Scientist: The target is a bacterial ParE-like toxin domain-containing protein: MKHFTSPEFWKLYRTLPHSVKDLADKNFSLLKNNPRHPSLHMKKAGRYWSVRVGLHYRAVAVEVLSGLLWFWIGSHEDYNKLMG

The starting binder is a nanobody: QVQLQESGGGLVMTGGSLRLSCAVSGRTSTIKRVAWFRQAPGKEREFVSGMSWDGADTYSADSVKDRFTISRDKTKNTVYLQMNSLKPEDTAVYYCAATPLNLKYLQYRPELYDYWGQGTQVTVSS

This is the structural model for those sequences.
Amino acid sequence: MKHFTSPEFWKLYRTLPHSVKDLADKNFSLLKNNPRHPSLHMKKAGRYWSVRVGLHYRAVAVEVLSGLLWFWIGSHEDYNKLMG
Amino acid sequence: QVQLQESGGGLVMTGGSLRLSCAVSGRTSTIKRVAWFRQAPGKEREFVSGMSWDGADTYSADSVKDRFTISRDKTKNTVYLQMNSLKPEDTAVYYCAATPLNLKYLQYRPELYDYWGQGTQVTVSS
């Protein structure tokens, strides 16, 4: 499974608190080494995948031909608005 | 589980108008946003105009925002694109697309649309 990030993901990432950025970096490392790690809480809904970033944040990807494109990261509240 | 079918394309002279229609059927309750995209030969598919399924907001690309209007007839589950003041550079295949995502700043990305029609050709001659 290949992982890609979009420019929009990085724009959202840059707005996060420093501690949340550190957790996001850790979780991308876990995705590469052990994608089944329980702390990721990786979920699938249709073409969309999400992982937890600490207690209050999530990152979201969409299935593309070559793997997963991570396009979004934000608070749990904003995640609920995005995923409806 | 959602099907989209475009119609209304054709040949039109510069300065003319066309209205495209997109019939939407199937599990429409899953849809949050709909949009029109277009693709000219040798170019990437680009966002044209989109709206929330409930009609609360619309957004159009800068190149078309004063000439094209997206709308929806809720009773018929039909989405429209009214195209006025057409130019040769508007020549493209136009696609209707739908997404379950409540997009706010990402509505221009085709990867985030789950359902697509087959497209309808619009040709604008000089």

Where do they meet?

Colleague: The binder's CDR3 loop covers target strand residues Y48, V62 and F71 and reaches helix residues K81 to M83. It also forms salt bridges with the target's E8 and R47. Numbering is sequential along each chain, with no antibody scheme. All structures and effects here come from computation, not experiment.

Scientist: In CDR3, L112 rests against target V62 and F71, and its backbone hydrogen-bonds to Y48. What does L112->I do to binding?

Colleague: It is predicted to weaken binding greatly, so the starting design remains the parent, the one we build on. No reliable pose emerges. Isoleucine branches closer to the backbone and may fit this patch poorly.

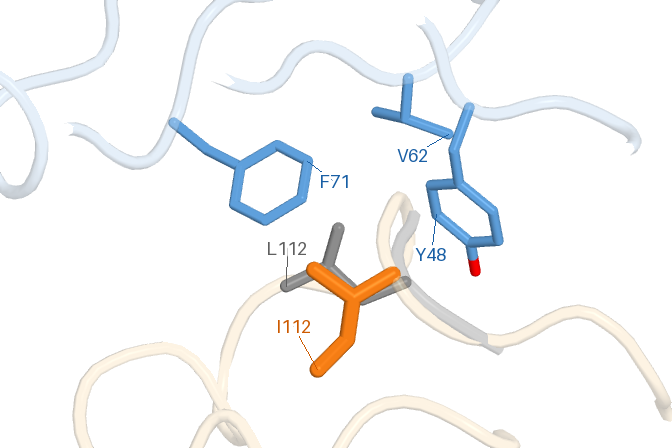
Binder L112->I beside target Y48, V62 and F71, with the old side chain gray, the new orange and target residues blue. Dashes in these pictures mark polar contacts in a single prediction; only those that persist from model to model count as bonds in the text.

Scientist: CDR3's T99 only grazes target Y48. Is T99->S an improvement?

Colleague: Yes, a predicted improvement, and it becomes the parent. Serine still grazes Y48, while binder E111 gains contact with target L69. Losing a methyl group may let the loop settle differently.

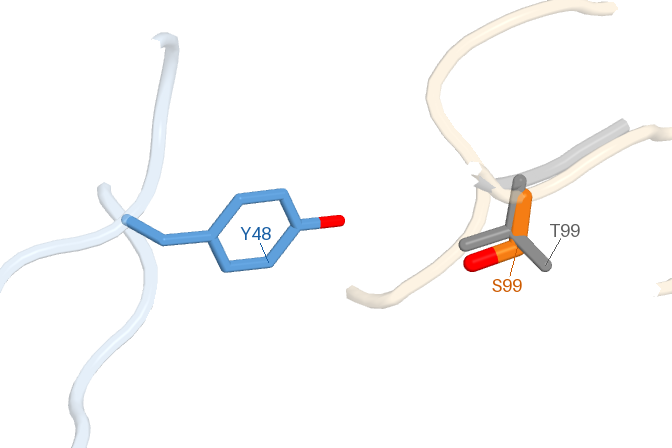
Binder T99->S near target Y48.

Scientist: In CDR3, L101 nestles against target Y48, F71 and M83, and Y113 brushes target R47. In which direction do L101->Y and Y113->Q push binding?

Colleague: Sharply downward in the prediction, with no dependable pose. Tyrosine may crowd leucine's site, but either change could be responsible.

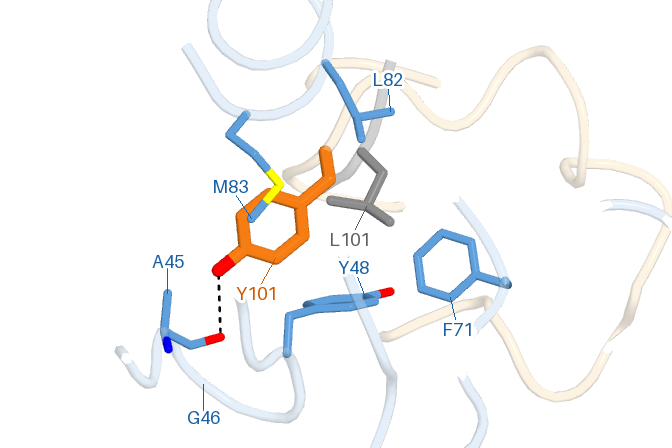
Binder L101->Y among target Y48, F71, L82 and M83.

Scientist: CDR3's Y108 touches and hydrogen-bonds to target E8, while binder P110 has no lasting contact. What do Y108->H and P110->K do?

Colleague: They strengthen predicted binding, and both carry forward. Histidine keeps both interactions with E8, and lysine finds no steady partner. A smaller polar ring or added positive charge might suit that acidic neighborhood; this design cannot separate them.

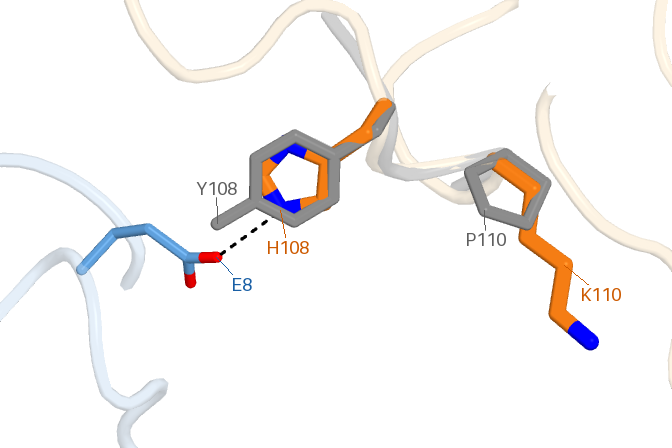
Binder Y108->H and P110->K with target E8.

Scientist: R33, in CDR1, has no steady contact with the target. Does R33->Y improve binding?

Colleague: Yes, as modelled, and it joins the parent. Tyrosine makes no steady contact either, so the contacts leave this gain unexplained.

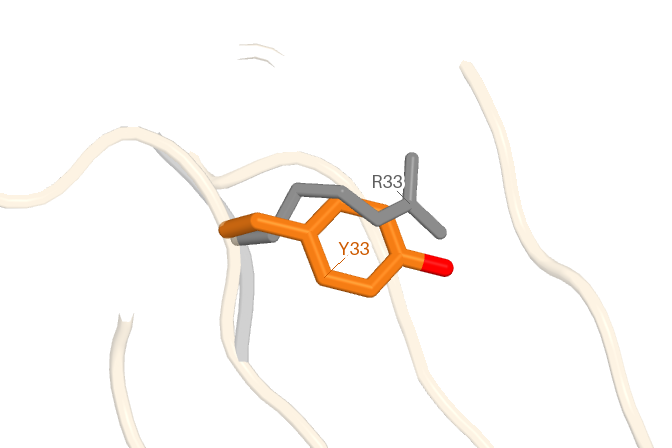
Binder R33->Y, with no target residue close enough to draw.

Scientist: Back at binder L112, against target V62 and F71, which way does L112->F push binding?

Colleague: Far downward, by prediction. There is no trustworthy pose, perhaps because the rigid ring cannot fit where leucine does.

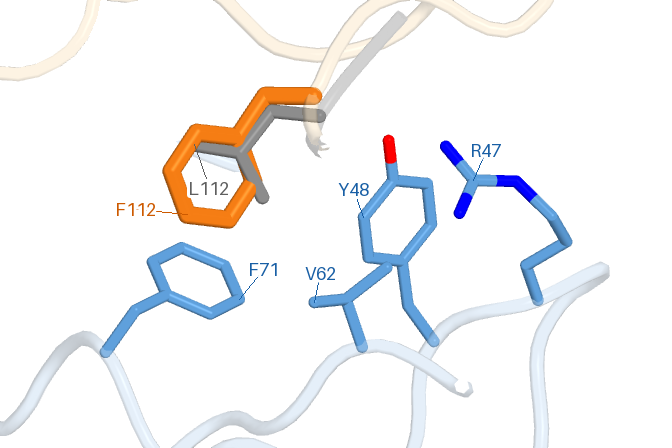
Binder L112->F beside target R47, Y48, V62 and F71.

Scientist: And what does L112->M do, with a flexible chain on that same patch?

Colleague: It greatly weakens computed binding. Methionine retains the contacts with target V62 and F71 and the backbone bond to Y48, so these don't explain the loss. Leucine's exact shape probably matters.

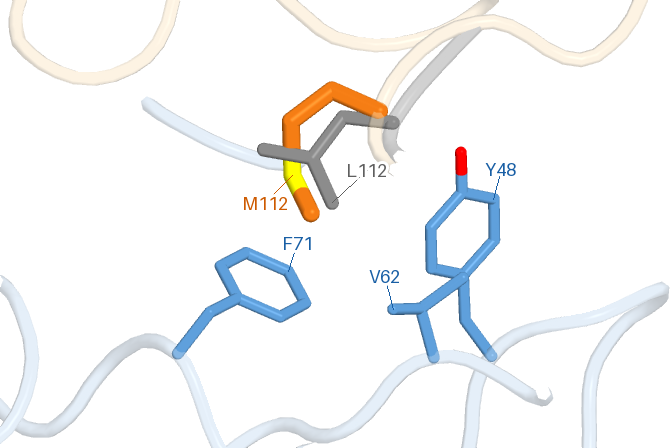
Binder L112->M beside target Y48, V62 and F71.

Scientist: Binder K110 has no steady target partner. Is reverting it, K110->P, an improvement?

Colleague: No, predicted binding is about the same, and the parent keeps lysine. Proline also lacks steady contact. That points to Y108->H as the likely source of the earlier paired gain.

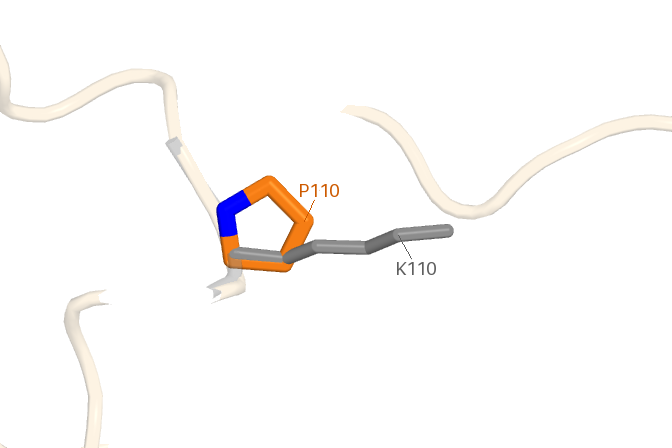
Binder K110->P, with no target residue near enough to show.

Scientist: CDR3's D114 lies against target R47 and Y48, salt-bridging the first and hydrogen-bonding to the second. In which direction does D114->Q push binding?

Colleague: Steeply downward in the model. Glutamine touches both but loses both bonds, and binder E111 loses its backbone bond to target R47. The negative charge seems to help anchor this stretch.

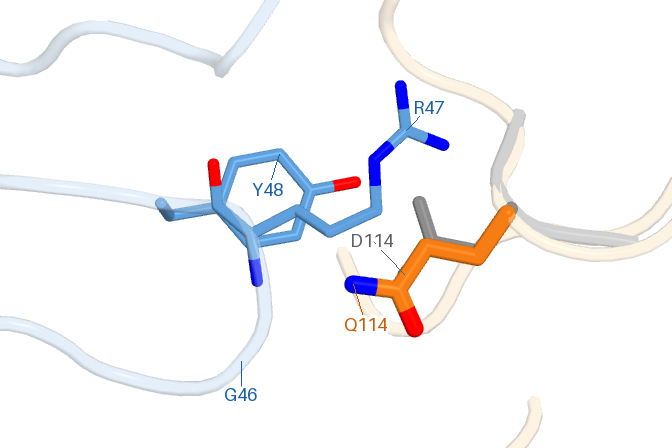
Binder D114->Q beside target G46, R47 and Y48.

Scientist: CDR1's K32 makes no lasting contact. What does K32->R do?

Colleague: Nothing notable; predicted binding holds steady and the parent stays. Arginine just reaches target G84, probably too lightly to matter.

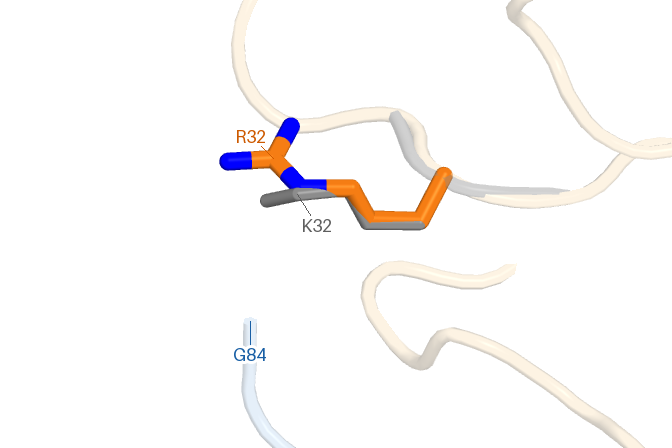
Binder K32->R near target G84.

Scientist: CDR3's R109 leans on target E8 and forms a salt bridge with it. Is R109->G an improvement?

Colleague: No, a large predicted regression. Glycine has no steady contact, binder H108 loses its hydrogen bond to target E8, and binder L106 leaves target E8 and F71. Removing the bridge and adding flexibility probably loosens the whole segment.

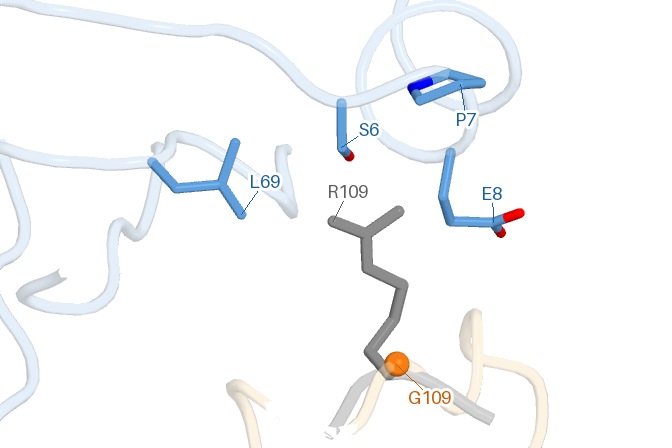
Binder R109->G with target S6, P7, E8 and L69.

Scientist: CDR3's L106 touches target E8 and F71, while binder L112 covers target V62 and F71. Where do L106->N and L112->Y push binding?

Colleague: Far downward, as computed. Both keep their contacts, and asparagine adds a hydrogen bond to target F71's backbone. However, binder L101, R109 and E111 lose packing against target L82, E8 and V64, respectively. Tyrosine may displace the loop, though neither change is isolated.

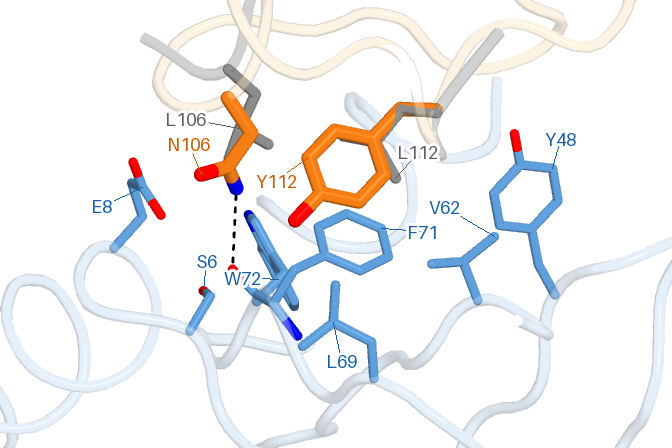
Binder L106->N and L112->Y with target residues including E8, Y48, V62 and F71.

Scientist: What does L112->W alone do, where leucine meets target V62 and F71?

Colleague: It severely weakens expected binding, leaving no convincing pose. The large ring again suggests that hydrophobicity cannot replace fit.

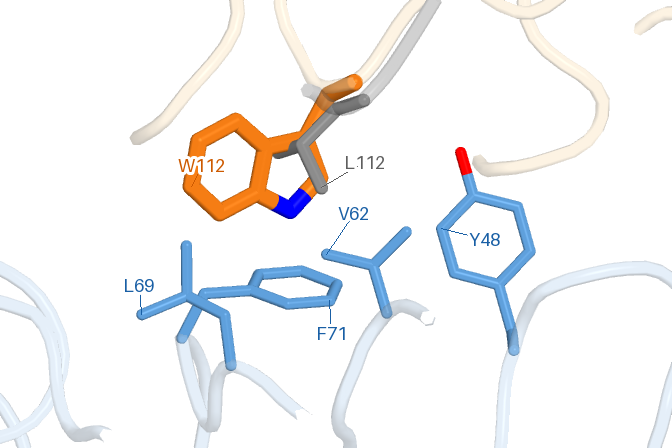
Binder L112->W beside target Y48, V62, L69 and F71.

Scientist: Binder S99 skims target Y48, and binder D114 bonds to target R47 and Y48. Do S99->I and D114->Q improve binding?

Colleague: No, a major predicted regression. Isoleucine still skims Y48; glutamine touches target G46 and Y48 and bonds to R47's backbone, without a salt bridge. Binder L103 and Y105 gain contacts, but binder N102 and H108 lose hydrogen bonds to target K81 and E8, and binder L101 leaves target L82. The loop appears to rearrange. D114->Q is damaging alone, so isoleucine's share is unclear.

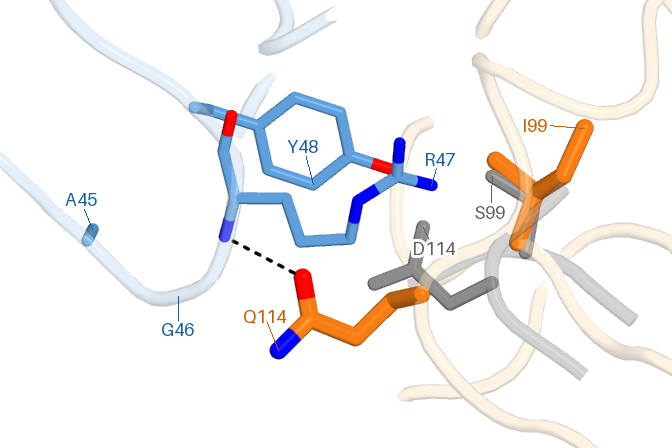
Binder S99->I and D114->Q with target A45, G46, R47 and Y48.

Scientist: D114->E keeps the charge facing target R47 and Y48. Which way does it push binding?

Colleague: Strongly downward, by prediction. The salt bridge to R47 survives, but the packing and hydrogen bond with Y48 vanish. Aspartate's shorter reach apparently lets it engage both.

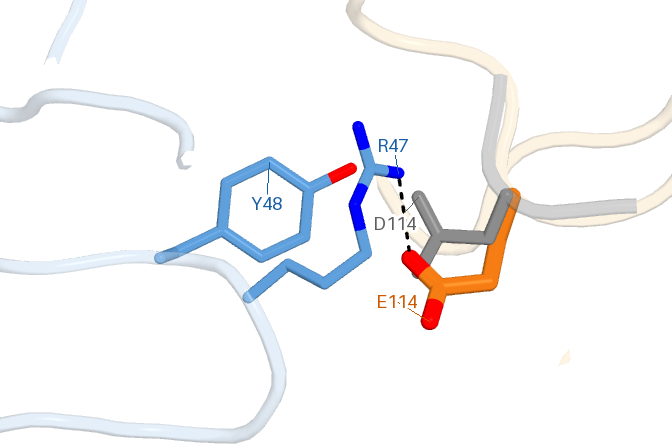
Binder D114->E beside target R47 and Y48.

Scientist: In the parent, L101 sits among target Y48, F71, L82 and M83. What does L101->M do?

Colleague: It weakens modelled binding. Methionine touches the same residues, so the contacts offer no explanation; branched leucine may fill the space more snugly.

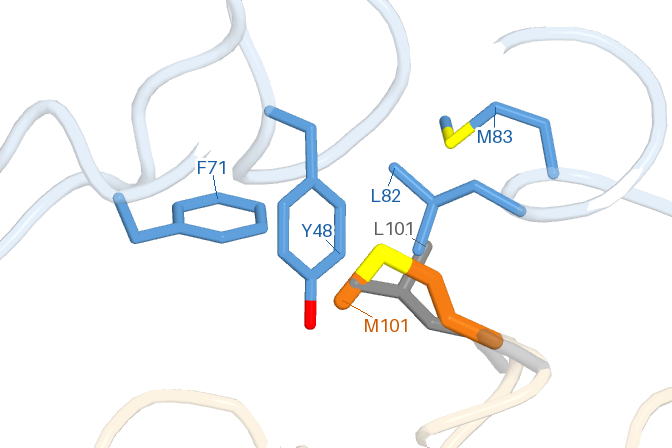
Binder L101->M among target Y48, F71, L82 and M83.

Scientist: With binder L101 in that cluster and CDR3's Y105 brushing target E8, are L101->N and Y105->F an improvement?

Colleague: No, a large predicted regression, without a reliable pose. Polar asparagine probably suits the hydrophobic cluster poorly, although losing tyrosine's hydroxyl could contribute.

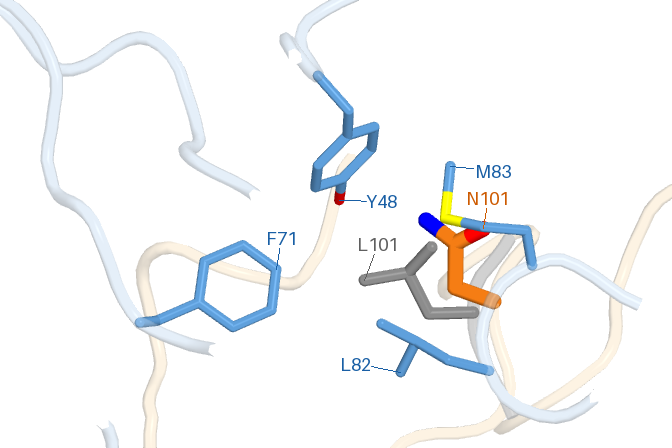
Binder L101->N laid onto the parent's pose, with target Y48, F71, L82 and M83.

Scientist: Which design is best overall?

Colleague: The one carrying R33->Y, T99->S, Y108->H and P110->K, predicted to bind far better than the start, with a confidently modelled interface: QVQLQESGGGLVMTGGSLRLSCAVSGRTSTIKYVAWFRQAPGKEREFVSGMSWDGADTYSADSVKDRFTISRDKTKNTVYLQMNSLKPEDTAVYYCAASPLNLKYLQHRKELYDYWGQGTQVTVSS

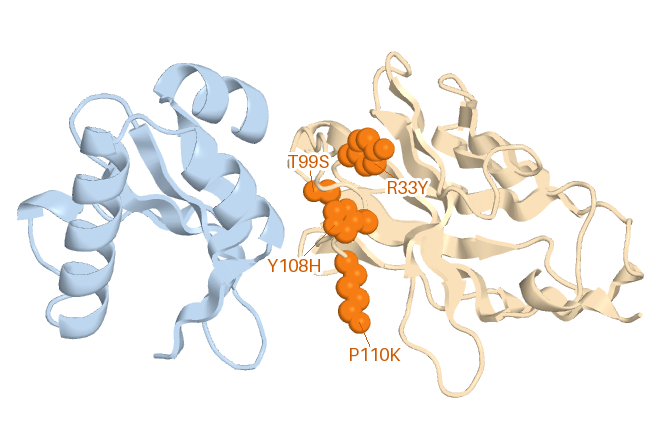
The final complex, with the target pale blue, the binder pale orange and side chains differing from the start as orange spheres.

Scientist: So what does this target want from a binder?

Colleague: The predictions favor a CDR3 with leucine at 101, against target Y48, F71, L82 and M83, and at 112, against target V62 and F71. Charged anchors accompany them: aspartate at 114 for target R47 and Y48, and arginine at 109 for target E8. Binder L106 adds hydrophobic packing, H108 offers target E8 a polar ring, and binder N102 hydrogen-bonds to the target backbone at K81 and L82.

The predicted gains lie around that core, with serine at 99, tyrosine at 33 and probably histidine at 108. Avoid reshaping or enlarging the leucines at 101 and 112, stripping the side chain from 109, and neutralizing or lengthening the aspartate at 114. Even conservative changes at 101, 112 and 114 are predicted to cost binding.